# A nanobody against the E9imm peptide

The target is the E9imm peptide, whose sequence may represent a single domain: MNKGSEELDEKKLLKLILEIQELQDFGEDFEHKLILFENSVPYPNAKELFFADYGAEYIVKRAINHKNIKLGELNKEELVTLVQKLMDTEGEEWEQAIWLDMVESSVIDPKIGDYIFWGDDELTAREIIDKALAYKPLKL

The starting binder is a nanobody (VHH) of 113 residues: EVQLVESGGGVVQPGGSLRLSCVASRIDLSGHRTAWYRQTPGNQRDWLATILGEYLKYYADSVKGRFTVSRDNAKNTVYLQMNSLRPEDTALYYCRDLNGGYWGQGTLVTVSS

Structure prediction before any mutation:
Amino acid sequence: MNKGSEELDEKKLLKLILEIQELQDFGEDFEHKLILFENSVPYPNAKELFFADYGAEYIVKRAINHKNIKLGELNKEELVTLVQKLMDTEGEEWEQAIWLDMVESSVIDPKIGDYIFWGDDELTAREIIDKALAYKPLKL
Amino acid sequence: EVQLVESGGGVVQPGGSLRLSCVASRIDLSGHRTAWYRQTPGNQRDWLATILGEYLKYYADSVKGRFTVSRDNAKNTVYLQMNSLRPEDTALYYCRDLNGGYWGQGTLVTVSS
Repeated sequence: MNKGSEELDEKKLLKLILEIQELQDFGEDFEHKLILFENSVPYPNAKELFFADYGAEYIVKRAINHKNIKLGELNKEELVTLVQKLMDTEGEEWEQAIWLDMVESSVIDPKIGDYIFWGDDELTAREIIDKALAYKPLKL
Repeated sequence: EVQLVESGGGVVQPGGSLRLSCVASRIDLSGHRTAWYRQTPGNQRDWLATILGEYLKYYADSVKGRFTVSRDNAKNTVYLQMNSLRPEDTALYYCRDLNGGYWGQGTLVTVSS
């Protein structure tokens, strides 16, 4: 059970994903191995990463490095830093996915990802975060 | 010097499909945020979809489920696959490199019943 900061055996997980992909390619049963993968990583519902047509290394890196961030855990300056990294396309794609997941988990506004990728050059990372934090969900 | 050139626009009946291409020269789109927009006369330009790298894809609600963005880095090209087209999809379609701020000149899509 993968609960800590211990570096998981990334090589073993990569082998597992490659085995699952091979079984899938040959039409053989891989369900038990996929459940083992899901139980070995912090990513919630990790079989969705497997079925998203991603490469094996990307699946594993995203799954083992996932951060389960709660509302209020990251302060505003941390969020601005993450948004700036995304706008500057820093890091590898799996790292970018992790940062985006963290930002999306930290705000109520469901459009935060859209603001980052909308491409309005007039908005800074701080203005994007300010906009997301100002979001008021409709009361019914 | 930097150029983004859209192609693949045309006239199509409702329910039809088109694939738009955005080919870049003198800038490498791999790893960049590349987006698609559209504009009708008298209106602001509407964001449709963005791709970052190979896998990170975002869509406006108006096109989610009907449009798919993708890329071919070997061809320095980003695509917009448009399915189930409707008359309200009639517009001039643009691509944009969000990292450099560059725009293409647009390709016209007409959905006519």

The site spans helices and loops of the target. It combines nonpolar and aromatic residues, including L86, L100, F117 and W118, with charged ones such as E93, E104, K111 and D120. Numbering is sequential along each chain and follows no antibody scheme.

All structures here are modeled, and the binding effects estimated from them have not been tested by experiment. Each round mutates the working design, the best so far, and is compared with it.

## Round 1: Y58→Q

Binder Y58, in CDR2, rests against target L100, G113 and F117 and hydrogen-bonds to E104. With glutamine in its place, predicted binding is weaker, and the starting design stays. Q58 still touches G113 and F117 and finds a hydrogen bond to target D114, but this apparently does not repay the loss of L100 and E104.

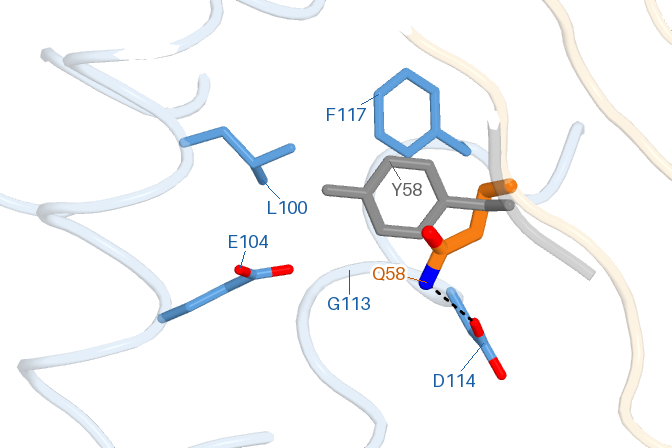
Binder Y58→Q, with the old side chain in gray, the new one in orange, and target L100, E104, G113, D114 and F117 in blue. In every panel, a dashed line is a polar contact in that particular model; the text goes by what most predictions agree on, which may be fewer bonds.

## Round 2: Y58→P and L98→I

The same tyrosine becomes proline, while CDR3 residue L98, which touches target G119, becomes isoleucine. The calculation favors the pair, and both enter the working design.

P58 touches only target F117, and I98 has no stable partner. The binder shifts, bringing its framework residues Y37, W47 and D61 against target W118, G113 and P110, respectively, while its R33 lets go of target M87 and I116. The new seating may explain the gain, though this round cannot credit either mutation alone.

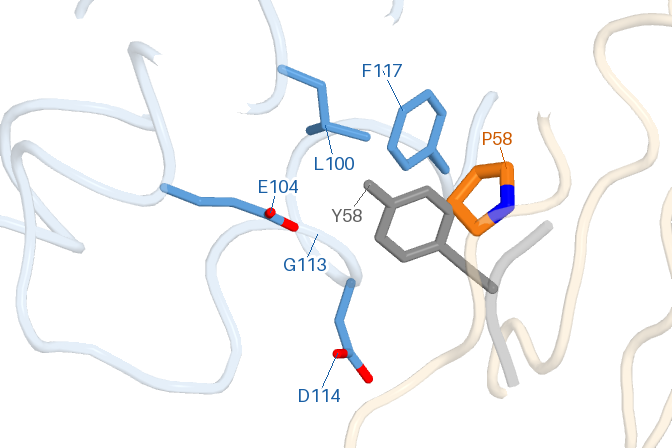
Binder Y58→P beside target L100, E104, G113, D114 and F117.

## Round 3: Y55→M

In CDR2, Y55 lies against target Y54, Y58 and E93 and hydrogen-bonds to the backbone of target G55. Methionine makes predicted binding much weaker and is discarded. M55 keeps those three neighbors and a main-chain hydrogen bond to E93, but loses the bond to G55. Nonpolar bulk seems a poor substitute for the tyrosine ring and hydroxyl.

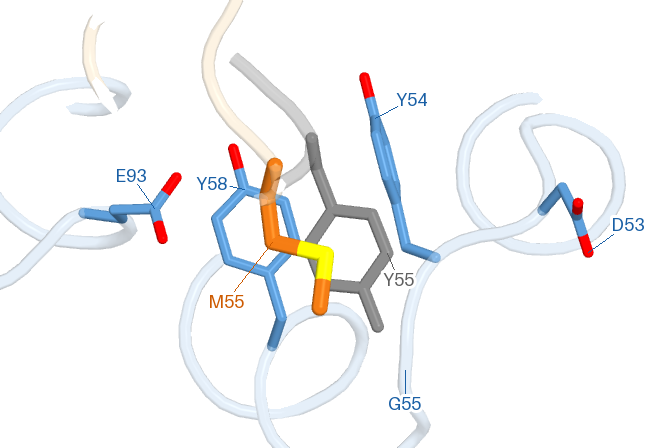
Binder Y55→M among target Y54, G55, Y58 and E93.

## Round 4: N99→T

N99 in CDR3 hydrogen-bonds to target T89 in the starting design but now has no lasting contact. Threonine gives stronger predicted binding and is carried forward. T99 makes no lasting contact either, so direct interactions do not explain the result. Binder R96 gains a hydrogen bond to the backbone of target W118, which may indicate an indirect effect on the loop.

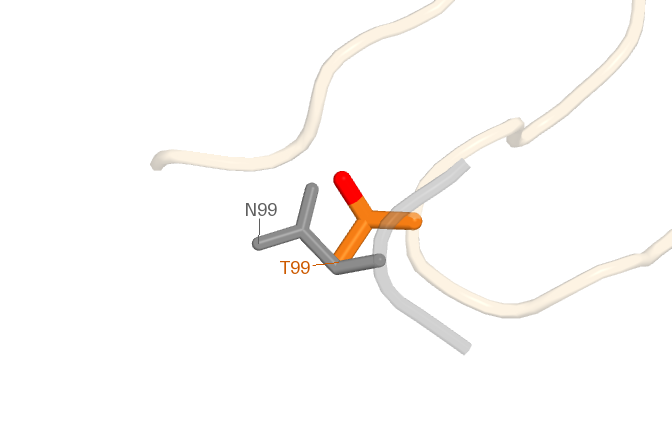
Binder N99→T, with no target residue near enough to be drawn.

## Round 5: R33→Q and G53→R

R33 in CDR1, which only grazes target T89, becomes glutamine, and G53 in CDR2, just within reach of target E93, becomes arginine. The pair is strongly disfavored by the calculation and dropped. The model cannot place this variant reliably, so its contacts are unknown. Arginine may crowd a space suited to glycine, but the loss of R33 could matter as well.

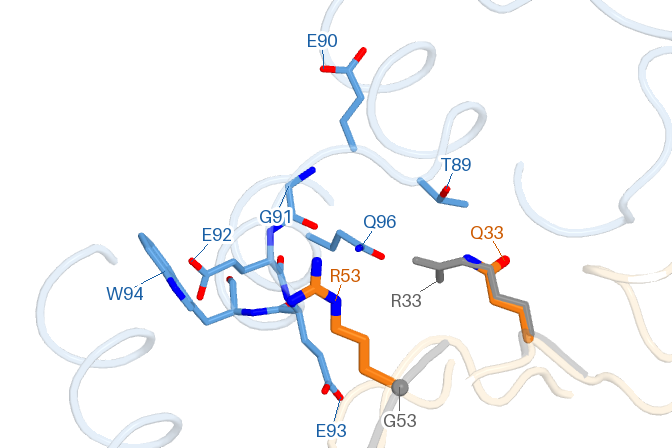
Binder R33→Q and G53→R, laid onto the earlier design's pose near target T89, E90, E93 and Q96.

## Round 6: L52→V and R96→S

Valine replaces CDR2 residue L52, which touches target F117. Serine replaces CDR3 residue R96, which forms a salt bridge with target D120 and hydrogen bonds to the backbone of W118 and G119. Predicted binding is much weaker, and neither mutation is kept.

V52 merely brushes target Q96, and S96 holds nothing steadily. Both shorter side chains lose their partners, so either could contribute to the decline.

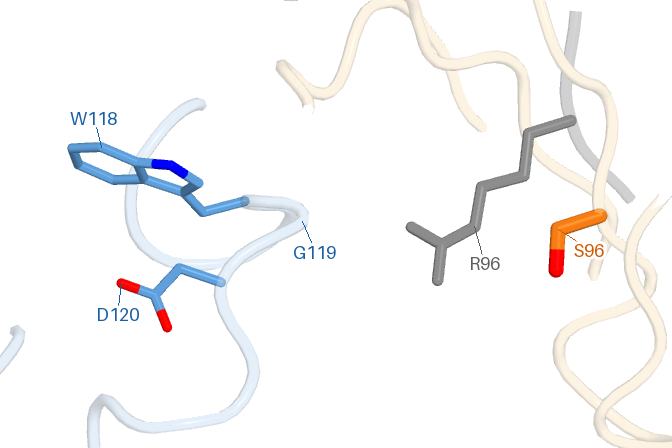
Binder R96→S beside target W118, G119 and D120.

## Round 7: P58→Y

Binder P58, whose sole partner is target F117, reverts to tyrosine. The calculation strongly disfavors the reversal, and proline stays.

The tyrosine reaches target L100 as well as F117, and binder W47 and T50 regain hydrogen bonds to the F117 backbone. However, W47 leaves target G113, and binder R96 loses its bond to target W118. This single change shows that proline matters in the working design, perhaps because its ring restrains the backbone and helps seat the surrounding residues.

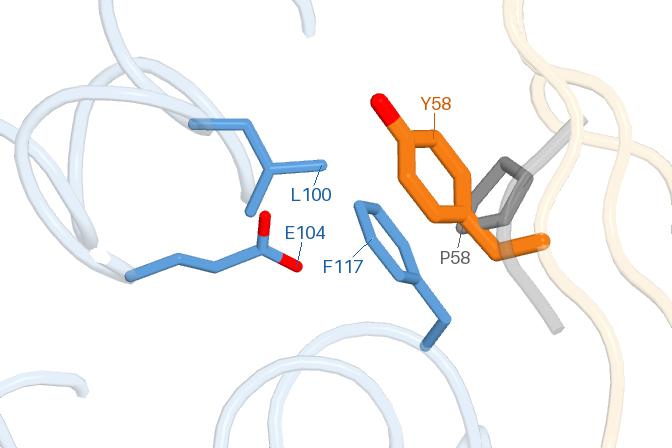
Binder P58→Y with target L100, E104 and F117.

## Round 8: L56→F

L56 in CDR2 sits against target E93, Q96 and A97, with its backbone hydrogen-bonded to E93. Predicted binding is stronger with phenylalanine, which joins the working design.

F56 preserves those contacts and extends to target L86, L100 and F117, suggesting that the ring fills a nonpolar recess that leucine only partly occupies. Elsewhere, binder D46 and K64 form salt bridges with target K111 and E104, respectively. There are possible costs: binder D61 approaches the like charge of E104, and binder R96 loses its bond to target G119.

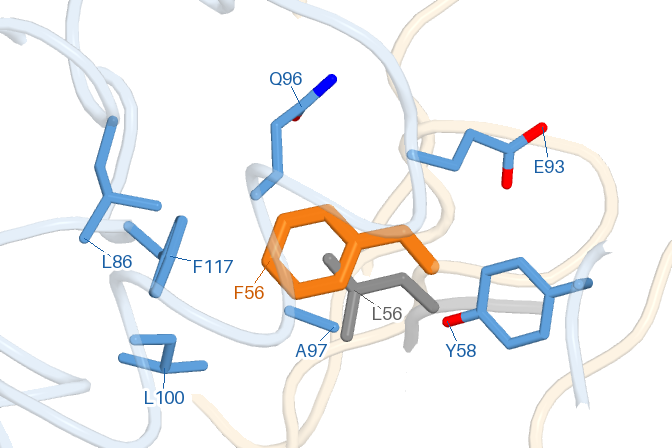
Binder L56→F among target L86, E93, Q96, A97, L100 and F117.

## Round 9: R96→S

Binder R96 now pairs with target D120 and hydrogen-bonds to the W118 backbone. Changing it alone to serine weakens predicted binding, so arginine is retained. S96 has no persistent contact, and the salt bridge from binder D46 to target K111 also disappears. Serine lacks the charge to complement D120 and is probably too short to reach this stretch of backbone.

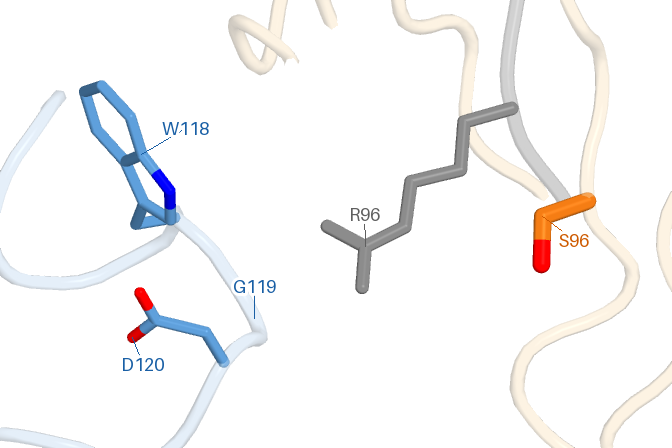
Binder R96→S near target W118, G119 and D120.

## Round 10: P58→Y and I98→V

Tyrosine replaces binder P58, next to target F117, and valine replaces binder I98, which by now touches target G119. The combination is strongly disfavored in the calculation and set aside.

The tyrosine recovers its original contacts with target L100, G113, F117 and E104, while V98 loses G119. Binder W47 again leaves G113, and binder L52 leaves F117. Round 7 makes the loss of proline a likely cause, although valine may share in it.

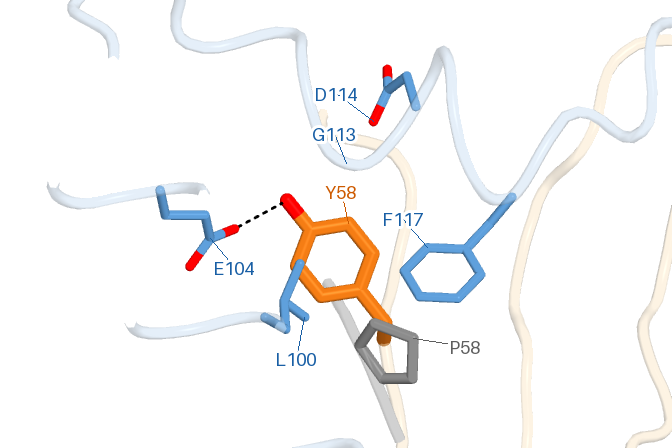
Binder P58→Y alongside target L100, E104, G113, D114 and F117.

## Round 11: Y55→N and F56→H

Binder Y55, lying against target Y54, G55 and Y58, becomes asparagine. Its neighbor F56, in the recess by target L86, L100 and F117, becomes histidine. Predicted binding is far weaker, and the working design is unchanged. No dependable binding arrangement emerges. Smaller, more polar side chains plausibly fit these surfaces poorly, but their separate effects cannot be resolved.

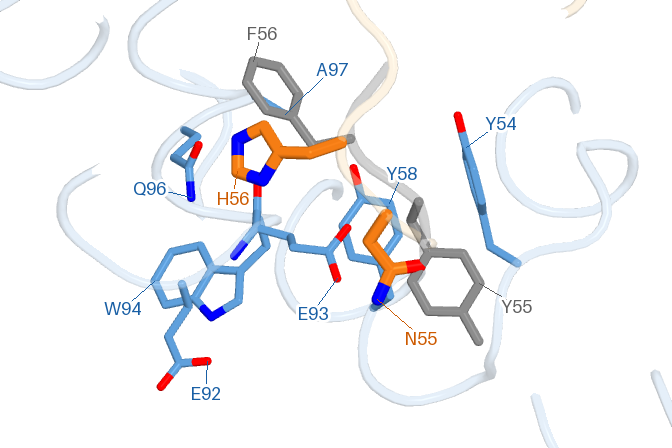
Binder Y55→N and F56→H, laid onto the earlier design's pose near target Y54, Y58, E93, Q96 and A97.

## Round 12: F56→Y

This mutation adds a hydroxyl to binder F56, whose ring is surrounded by target L86, E93, Q96, A97, L100 and F117. It is strongly disfavored by the calculation, and phenylalanine remains. The variant's position on the target is too uncertain for contacts to be read. A reasonable inference is that the recess offers the hydroxyl too little room, or no hydrogen-bond partner to replace the water it must shed.

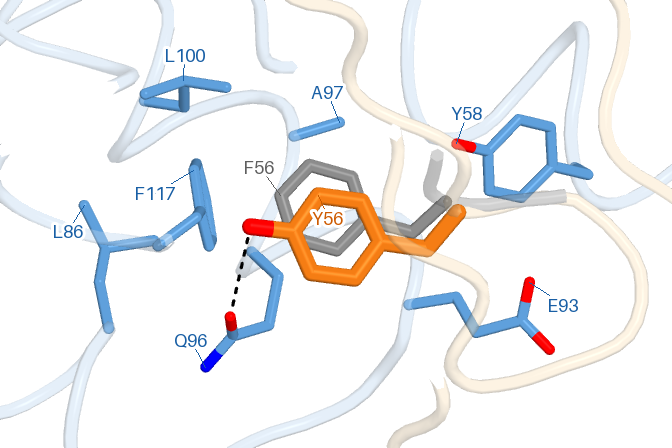
Binder F56→Y with target L86, E93, Q96, A97, L100 and F117.

## Round 13: Y55→D

Aspartate replaces binder Y55, which touches target Y54 and Y58 and hydrogen-bonds to the G55 backbone. The result is much weaker predicted binding, and the mutation is dropped. D55 stays beside both target tyrosines, and its backbone bonds to target Y58 and E93. It loses G55, however, and puts a negative charge near E93, so repulsion probably adds to the cost of removing the ring.

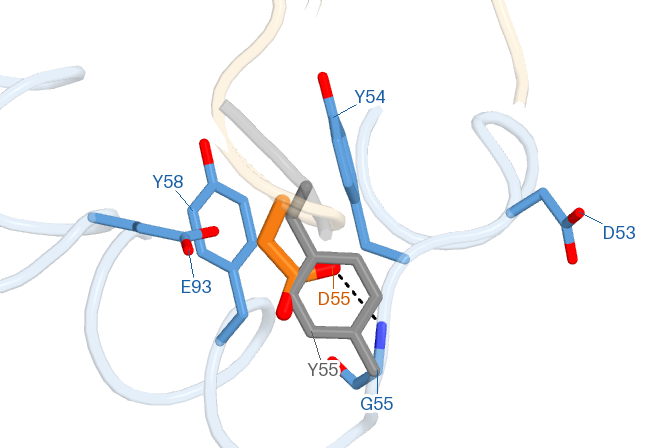
Binder Y55→D beside target D53, Y54, G55, Y58 and E93.

## Round 14: F56→L and R96→K

Binder F56, in the nonpolar recess, returns to leucine, while binder R96, linked to target W118 and D120, becomes lysine. The calculation strongly disfavors this variant, and neither change is adopted.

L56 keeps target E93, Q96 and A97 but falls short of L86, L100 and F117. K96 preserves the salt bridge without the bond to the W118 backbone. The poorer filling agrees with round 8, while the cost of lysine itself remains uncertain.

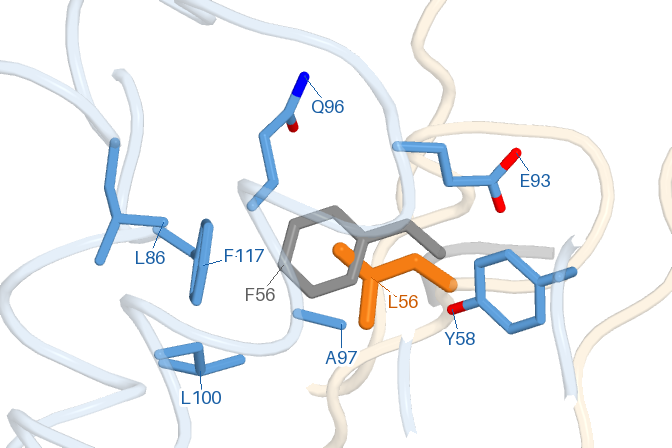
Binder F56→L among target L86, E93, Q96, A97, L100 and F117.

## Round 15: Y55→I and I98→V

Isoleucine takes the place of binder Y55, against target Y54, G55 and Y58, and valine that of binder I98, against target G119. Predicted binding is weaker, so the working design stands.

V98 still touches G119. I55 contacts target Y54, Y58 and E93 but, like methionine and aspartate, makes no hydrogen bond to G55. That recurring loss is a plausible cause, although the paired mutation prevents a firm assignment.

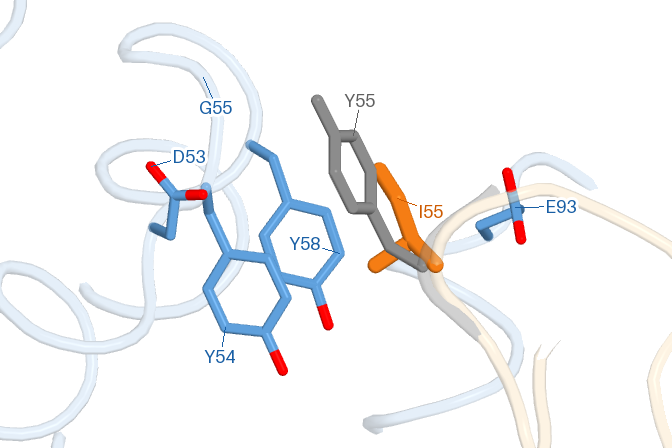
Binder Y55→I near target Y54, G55, Y58 and E93.

## Round 16: R33→T

In the working design, CDR1 residue R33 hydrogen-bonds to target T89. With threonine there, predicted binding is much weaker, and arginine is kept. T33 makes only glancing contact with T89. Binder L52 also moves from target F117 toward T89, E93 and Q96, and binder F56 loses target L86. The long arginine may therefore help position CDR2 besides supplying its own bond.

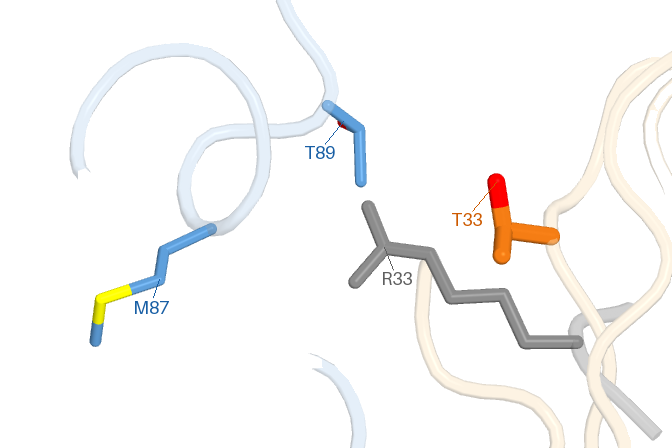
Binder R33→T beside target M87 and T89.

## Round 17: R96→I

Binder R96, the partner of target D120 and the W118 backbone, becomes isoleucine. The mutation is strongly disfavored by the calculation and discarded.

I96 leans against W118 but can form neither polar interaction, and binder Y37 loses its own bond to the W118 backbone. Binder R45 takes up a salt bridge with D120 without rescuing the design. This part of the target seems to need well-placed hydrogen-bond donors as well as a countercharge.

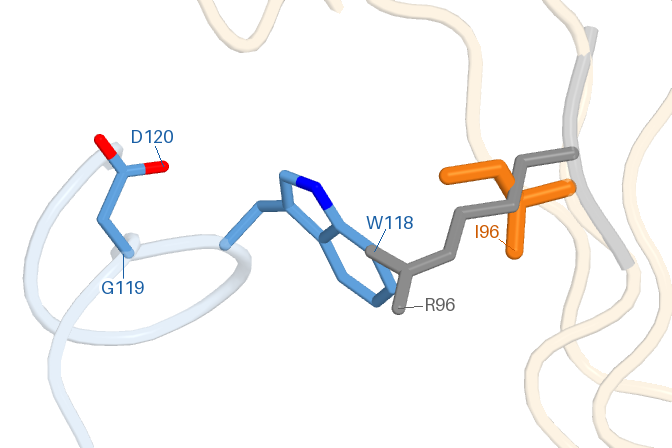
Binder R96→I with target W118, G119 and D120.

## Round 18: G53→H and P58→Y

Within CDR2, histidine replaces G53, which lightly touches target E93, and tyrosine replaces P58, which rests on target F117. Predicted binding is far weaker, and both mutations are rejected. The modeled complex is too uncertain to interpret. Since P58→Y is already costly alone in round 7, this result says little about histidine itself.

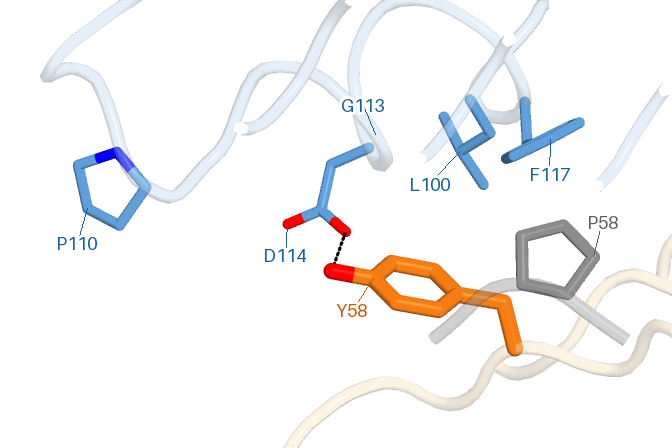
Binder P58→Y near target L100, P110, G113, D114 and F117.

## The final design and what the target asks of it

The best design is the one reached in round 8, carrying L56→F, Y58→P, L98→I and N99→T. Its predicted binding is much stronger than that of the starting nanobody, and its interface is modeled with confidence.

Its sequence is: EVQLVESGGGVVQPGGSLRLSCVASRIDLSGHRTAWYRQTPGNQRDWLATILGEYFKPYADSVKGRFTVSRDNAKNTVYLQMNSLRPEDTALYYCRDITGGYWGQGTLVTVSS

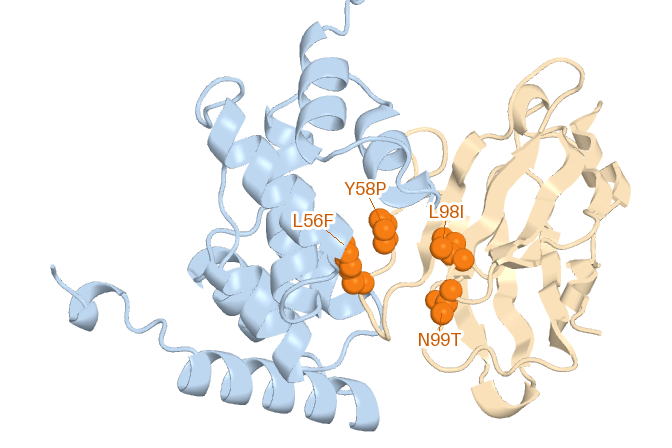
The whole final complex, with the target in pale blue, the binder in pale orange, and side chains that differ from the start as orange spheres.

The predictions favor a CDR2 with two distinct aromatic residues. Binder position 55 prefers tyrosine, which lies against target Y54 and Y58 and hydrogen-bonds to G55. Position 56 prefers phenylalanine, whose nonpolar ring reaches target L86, L100 and F117. The backbone of both holds target E93. At binder position 58, proline is favored over tyrosine despite touching less of the target, probably because of how it seats the binder, whose framework Y37 and W47 rest on target W118.

On the other loops, the predictions favor arginine at binder position 33, facing target T89, and at 96, where it engages both target D120 and the W118 backbone. Binder T99 is favored without any steady contact, whereas the benefit of I98 is never isolated.

The changes to avoid, by these calculations, are removal of the tyrosine at binder position 55, particularly for an acid near target E93; a hydroxyl or a smaller side chain at 56; a return to tyrosine at 58; and short or uncharged replacements for either arginine. Large residues at 53 also warrant caution, though they are tested only alongside other mutations.